# Nanobody substitutions against a glutathione S-transferase domain protein

This site, on a glutathione S-transferase N-terminal domain-containing protein from Sphingomonadaceae, places acidic, basic and nonpolar side chains close together on a mostly helical surface. A binder has to cover the nonpolar groups without cutting the charged ones off from water or a polar partner. The binder here is a 123-residue nanobody. All structures and binding changes are computed predictions, not laboratory measurements.

Target sequence: MNMSEFRPVLYLKASCPFCLKVAAFLCEADLLDGCDMREFWPGDEREQPIRAELAAHLETVTLPAMQYAPDAYMTESDAIIQHFAEQSGIDPDALPFFQYVVSGPMRRMREQFMEIRRLSQEAVPVA

Starting nanobody: QVQLQESGGGLVQAGGSLRLSCTTSGRFTGFGLVSWFRQAPGEEREFVGAIDWVSDFTYYADSVKGRFTISRDNAKNTFYLQMNSLKTEDTAVYYCAASSDVMDDDPKLYAYWGQGTQVTVSS

In silico complex, binder last:
């Protein structure tokens, strides 16, 4: 095998906060240029072919996803980040901007989404 | 990777109470949802309730709201499902599940699952 190893392929859904989390880590870690990025907007022409490719290799298709070796795919933003952290030796907990984003704005966004879900549950009477 | 292990299942009389535990291990770094699901024989997995890993915000399926409560103990990396006023209809295998990339109650979206613990409610 040549020393030019497989370039990871990242599959991203536009406006997905979990996809943003992965991109933010890779950008601060200076690993983004080592990846091929394949992005789709919900409903565009790229969505169905990407989902079909992922479904052939993954029991559950969610975004973000990554092909990290020939015929080897994974999902889960934290697992993808850990994969790169282990290979590079870069500790995500040591990246101050990544930690600020995850612990602040993204946490707040998640809390607000979960609050909307709670309020929607309260608006539907229990029979 | 994240590993989940349920415990605390058993036989209980209708009207009784039972507390299930979900112990988490491995690298799970915050931004996620931990949920309880249940499955009776011949049925699909049914959402029971969820807790946001970061904020402790909880929500529940209508069928258990007011009777079940989810909480956690950060020092023990453990999530609890407190089940009160149990009914025979609550008989099922109970699972905890987790994902960093889910905001929904669809079991197909959860990446990590425990092995399940049996709860049997007798009349």
């Amino acid at each position: 095998m040549n020393m030019s190893e497989f370039r990871p392929v990242l599959y991203l859904k536009a406006s997905c906060p979990f996809c943003l989390k992965v991109a933010a880590f890779l950008c601060e870690a200076d690993l983004l240029d080592g990846c091929d990025m394949r992005e789709f907007w919900p409903g565009d022409e790229r969505e169905q072919p990407i989902r079909a490719e992922l479904a052939a290799h993954l029991e559950t298709v969610t975004l973000p996803a990554m092909q990290y070796a020939p015929d080897a795919y994974m999902t889960e933003s934290d697992a993808i980040i850990q994969h790169f952290a282990e290979q590079s030796g870069i500790d995500p907990d040591a990246l101050p901007f990544f930690q600020y984003v995850v612990s602040g704005p993204m946490r707040r966004m998640r809390e607000q989404f979960m609050e909307i879900r709670r309020l929607s549950q309260e608006a539907v009477p229990v029979a | 990777q994240v590993q989940l292990q349920e415990s605390g299942g058993g036989l209980v009389q209708a009207g009784g109470s039972l507390r299930l535990s979900c112990t988490t291990s491995g690298r799970f770094t915050g931004f996620g949802l931990v949920s309880w699901f249940r499955q009776a024989p011949g049925e699909e997995r049914e959402f029971v309730g969820a807790i946001d890993w970061v904020s402790d915000f909880t929500y529940y399926a209508d069928s258990v709201k007011g009777r079940f409560t989810i909480s956690r103990d950060n020092a023990k990396n453990t999530f609890y499902l407190q089940m009160n006023s149990l009914k025979t209809e609550d008989t099922a295998v109970y699972y905890c599940a987790a994902s960093s990339d889910v905001m929904d109650d669809d079991p197909k979206l959860y990446a990590y699952w425990g092995q399940g613990t049996q709860v049997t409610v007798s009349s």

Numbering is sequential along each chain and follows no antibody scheme. Each round is compared with the working design, the best variant up to that point.

## CDR2 and the end of CDR3

Round 1 makes the substitution F57Y in CDR2, where the phenylalanine lies against target M114, E115 and R118. The variant's predicted grip is no tighter or looser than before, and F57 stays. The tyrosine rests on target E111 and M114, while binder T29 loses its hydrogen bond to target D78. Either ring can apparently cover the methionine.

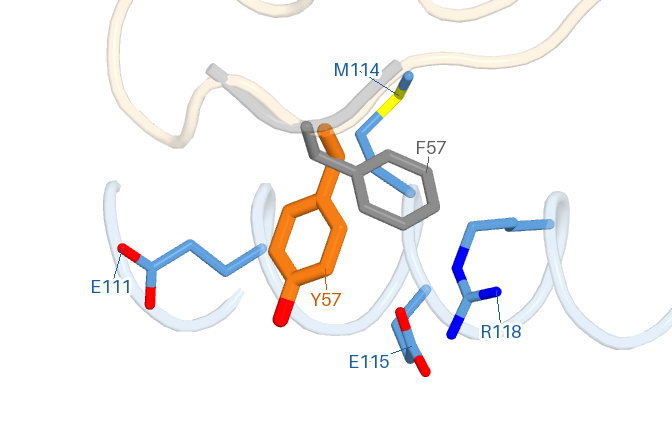
F57Y, with the old side chain in gray, the new one in orange, and target E111, M114, E115 and R118 in blue. Each close-up shows one of several predicted models, with close polar atoms joined by dashes; the description keeps to bonds found in a majority of the models.

Round 2 tests Y112N in CDR3, replacing a ring that rests on target E76. The substitution weakens predicted binding and is set aside. The complex cannot be modelled reliably, but asparagine may be too small to supply the same packing surface.

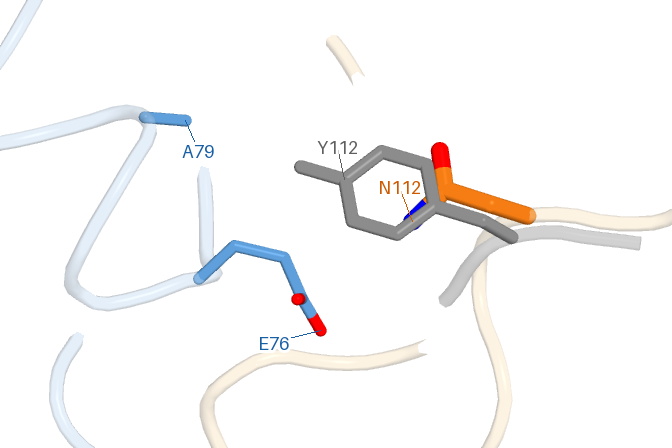
Y112N beside target E76 and A79.

Round 3 introduces D105Y at a CDR3 aspartate that forms a salt bridge with target R117. Predicted affinity holds steady, and D105 is retained. The tyrosine lies against target M114, R117 and Q121, while binder F57 shifts from target M114, E115 and R118 to E111. The new packing may roughly offset the lost contacts.

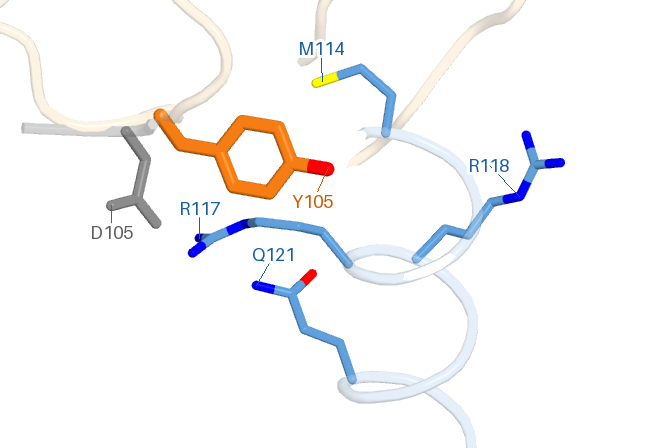
D105Y with target M114, R117, R118 and Q121.

## Around the target's acidic patch

Round 4 pairs T29Q in CDR1 with Y112F. The threonine hydrogen-bonds to target D78, and the tyrosine contacts target E76. Computed binding is weakened relative to the working design, so neither is kept. With no dependable structure, the loss could reflect the longer side chain at 29, the missing hydroxyl at 112, or both.

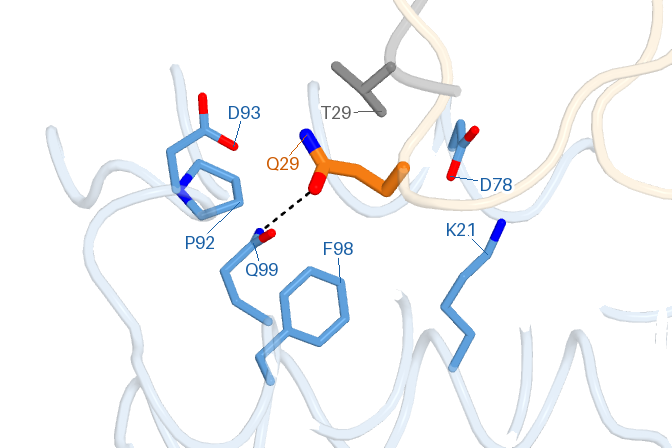
T29Q with target K21, D78, P92, D93 and F98.

Round 5 combines Y59E and S100Q. In CDR2, Y59 lies against target M114 and R117 and hydrogen-bonds to the latter. In CDR3, S100 hydrogen-bonds to target E76 and S77 and touches D78. The predicted grip is looser, and both original residues stay. The variant's placement is uncertain; lost aromatic packing and crowding at the serine site are both plausible causes.

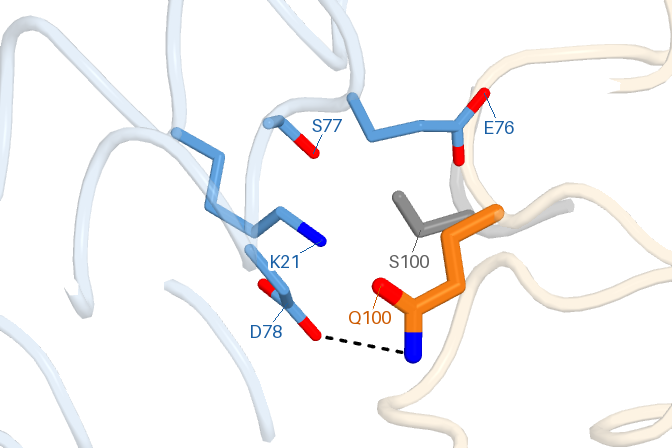
S100Q with target K21, E76, S77 and D78.

Round 6 makes S99T, at a CDR3 serine that hydrogen-bonds to target E76. This weakens modelled binding, and S99 remains. No reliable pose emerges. Since threonine keeps a hydroxyl, its extra methyl group may disturb the bond's geometry or the shape of the loop.

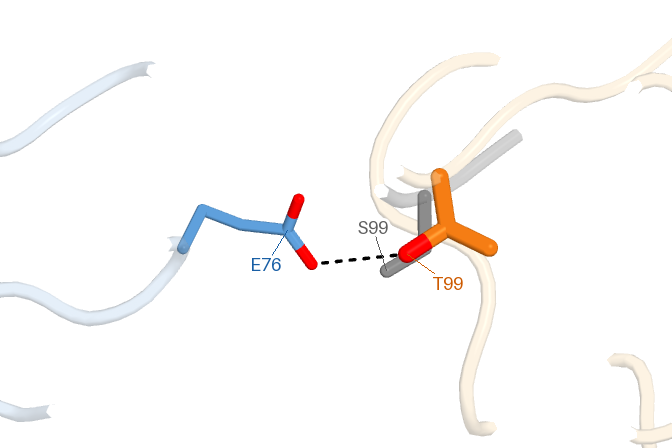
S99T beside target E76.

Round 7 joins S99K to V102Y. S99 supplies the hydrogen bond to target E76, whereas V102 only grazes target F18 and R110. Predicted affinity falls sharply, and the pair is dropped. The new contacts cannot be assigned with confidence. Both substitutions add bulk that CDR3 may not accommodate, and this round cannot separate their effects.

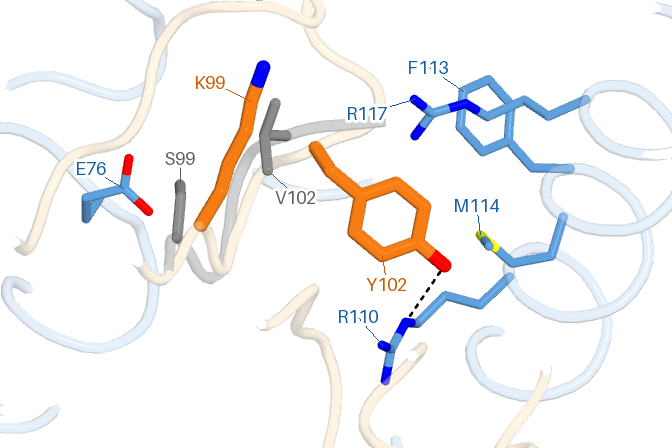
V102Y and S99K with target E76, R110, F113, M114 and R117.

Round 8 tests F57T with D101M. F57 covers target M114, E115 and R118. In CDR3, D101 sits against target F18, E76 and S77, hydrogen-bonding to both the side chain and backbone of S77 despite the nearby negative charge of E76. Computed binding is greatly weakened relative to the working design, which stands. There is no trustworthy pose, but methionine cannot reproduce those hydrogen bonds and threonine offers less surface than a ring, so either may contribute.

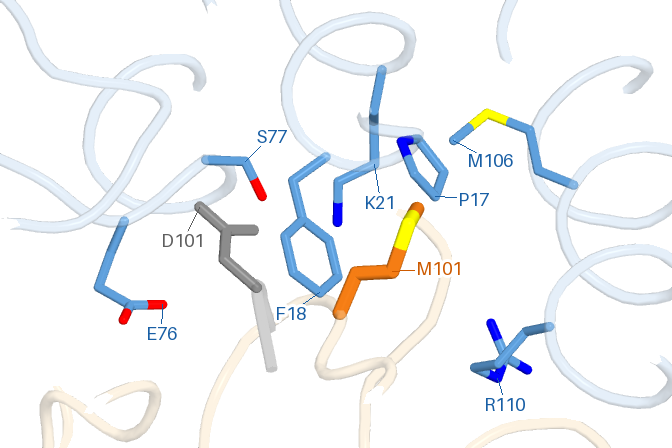
D101M with target F18, K21, E76, S77 and R110.

Round 9 makes T29I, removing the hydroxyl from the CDR1 residue that hydrogen-bonds to target D78. The predicted grip is tighter, and this variant becomes the working design. I29 nestles against target D78, I81 and F98 and makes backbone hydrogen bonds to target K21 and D78. Covering the nonpolar surface beside the acid probably outweighs two losses elsewhere: binder F57's contact with target E115 and binder D105's salt bridge with target R117.

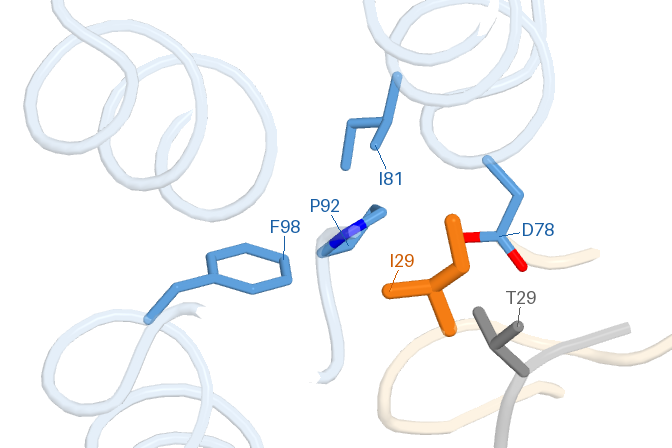
T29I with target D78, I81, P92 and F98.

Round 10 combines D101L and M103W. D101 holds target S77 through hydrogen bonds, while M103 lies among target F18, R110 and F113 and makes a backbone hydrogen bond to target R117. The pair greatly weakens predicted binding and is not carried forward. The binding geometry is unresolved. Leucine may leave polar groups unpaired, and tryptophan may overfill the methionine's space.

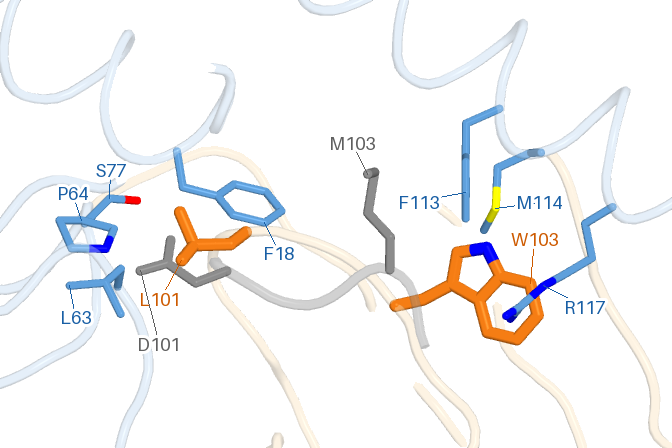
D101L and M103W, with the variant laid onto the earlier design's pose, near target F18, S77, F113, M114 and R117.

Round 11 tests S99K alone, again replacing the serine bonded to target E76. Expected affinity falls steeply, so S99 stays. No pose is secure, but the lysine is enough to cause a large predicted loss without V102Y. Together with S99T, this suggests that small size matters more here than a charge complementary to the glutamate.

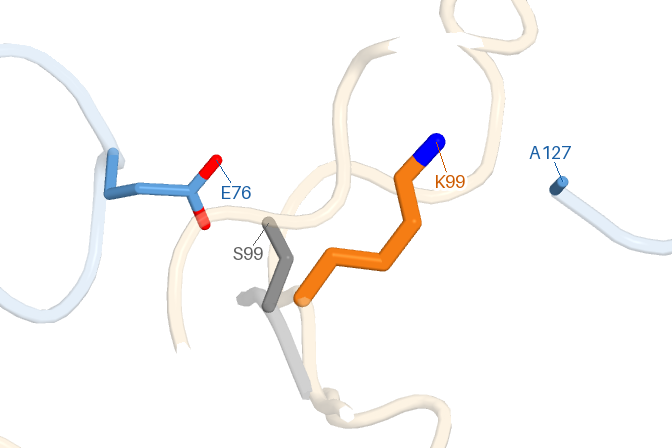
S99K with target E76 and A127.

## Along the arginine-rich helix

Round 12 pairs F31G in CDR1 with V54D in CDR2. In the working design, F31 contacts target F18, K21, M106 and R110, and V54 leans on target R107. Computed binding improves, and both substitutions join T29I in the working design.

D54 forms a salt bridge with target R110, while G31 makes only glancing contact. Binder F28 and G30 now engage target D78, and binder L33 meets target M114, although binder I29, S100 and M103 give up some hydrogen bonding. The acid plausibly suits this basic surface, and glycine may let CDR1 resettle, but neither can be credited alone.

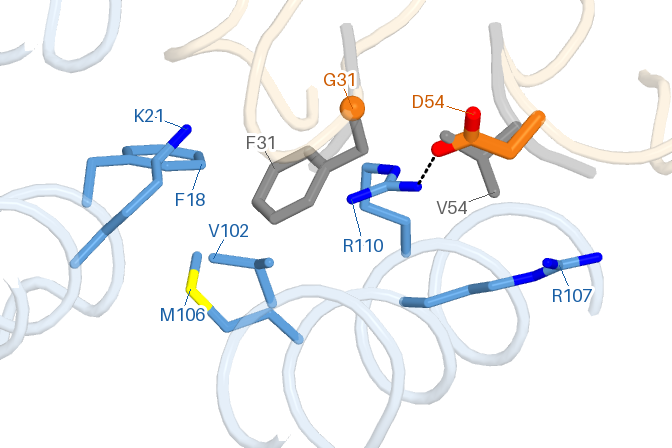
F31G and V54D with target F18, K21, M106, R107 and R110.

Round 13 makes D104I and Y112R in CDR3, where D104 forms a salt bridge with target R117 and Y112 rests on target E76. The predicted grip is looser, and neither is adopted. I104 finds no lasting contact, and R112 only brushes target E76. Binder F28 and G30 lose their contacts with target D78, and binder Y60 its backbone hydrogen bond to target Q121. Giving up both an ion pair and ring packing is a likely explanation.

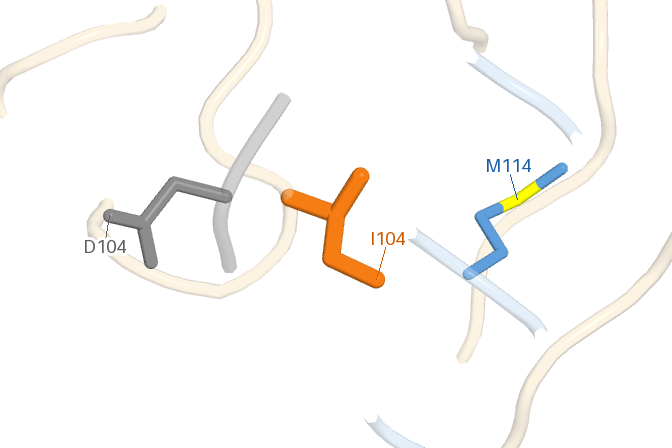
D104I near target M114, with the old binder laid onto the new pose.

Round 14 tests Y59F, removing the hydroxyl from a ring now set against target F113, M114, R117 and R118. The substitution weakens modelled binding, and Y59 is kept. Of those partners, F59 retains only M114 and R118. The salt bridge from binder D54 to target R110 disappears, and binder D62 and K65 approach like charges at target E122 and R118, respectively. The hydroxyl may help seat the nanobody along this helix.

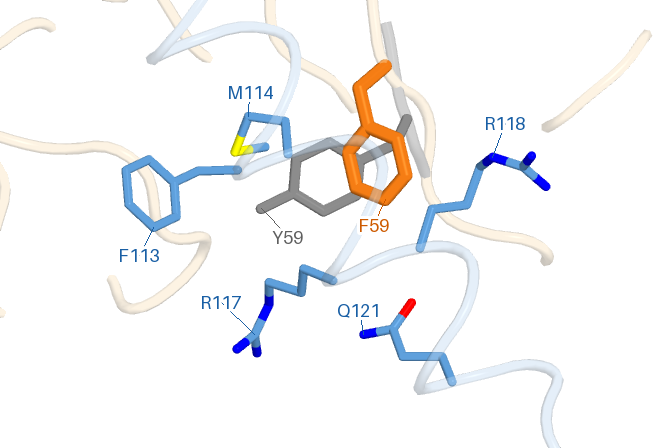
Y59F with target F113, M114, R117, R118 and Q121.

## CDR1 and CDR3 at target E76 to D78

Round 15 introduces F28L in CDR1, where the ring lies against target D78. Predicted affinity rises, and L28 enters the working design. The leucine itself hardly reaches that aspartate. Binder Q1 gains contact with target Q82, binder D54 meets target R107, and binder I29 regains its backbone hydrogen bond to target K21. Backbone bonds from binder I29 and G30 to target D78 are lost, as is a salt bridge between binder K65 and target E122. The smaller residue may let the loop reposition, though these mixed changes do not clearly explain the gain.

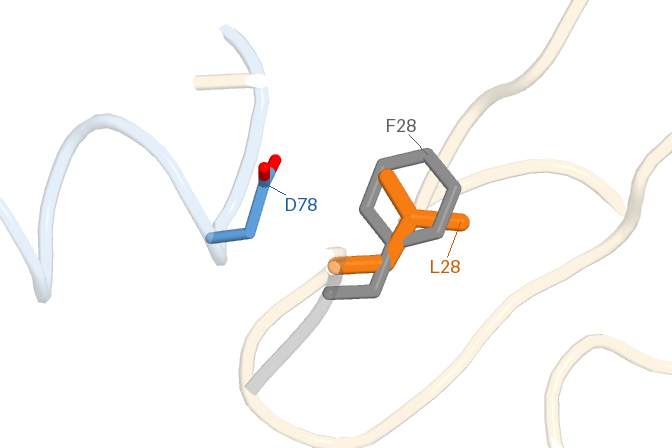
F28L beside target D78.

Round 16 makes D101K, reversing the charge of the residue that hydrogen-bonds to target S77 and sits close to target E76. Computed binding is much weaker than in the working design, so D101 stays. The lysine forms a salt bridge with target E76 and touches target F18 and T62, but the bonds to target S77 are gone. Those bonds appear to be worth more than relief of the charge repulsion, a reading that also fits the variants carrying D101M and D101L.

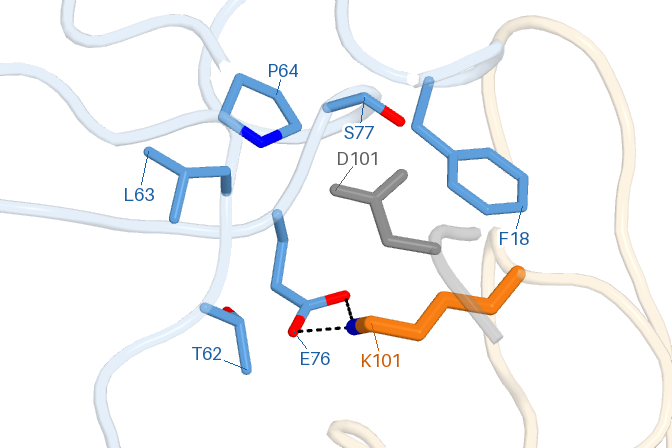
D101K with target F18, T62, E76 and S77.

## The whole interface

The best design carries F28L, T29I, F31G and V54D. Its interface is modelled with confidence, and its predicted binding is far better than that of the starting nanobody.

Final sequence: QVQLQESGGGLVQAGGSLRLSCTTSGRLIGGGLVSWFRQAPGEEREFVGAIDWDSDFTYYADSVKGRFTISRDNAKNTFYLQMNSLKTEDTAVYYCAASSDVMDDDPKLYAYWGQGTQVTVSS

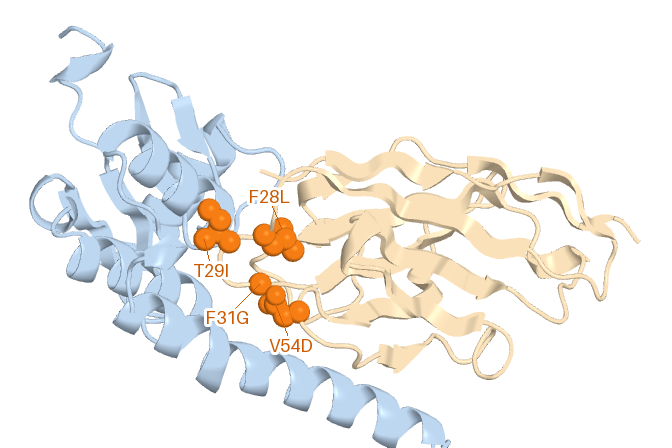
The whole final complex, with the target in pale blue, the binder in pale orange, and side chains that differ from the start as orange spheres.

The predictions favor short polar side chains where CDR3 meets target E76, S77 and D78. Binder S99, S100 and D101 carry this hydrogen-bond network, with the clearest evidence at 99 and 101. Nonpolar packing flanks it: binder I29 covers target I81, P92 and F98, and binder M103 lies against target F18, M109 and F113. Leucine is preferred to phenylalanine at binder position 28, and tyrosine is favored at 112, where it now contacts target D78.

Along the arginine-rich helix, the favored design combines acids with rings. Binder D52 and D54 pair with target R110, and binder D104 and D105 with target R117, while binder F57 and Y59 cover target M114. Position 59 does better with its hydroxyl, whereas 57 and 105 tolerate tyrosine without gain. G31 and D54 are supported only as a pair.

The predictions argue against enlarging S99, replacing D101, or removing the ring at 112. In particular, they disfavor placing lysine at 99 or 101 simply because an acid lies opposite, since close hydrogen-bond fit appears to matter more there than matching charges.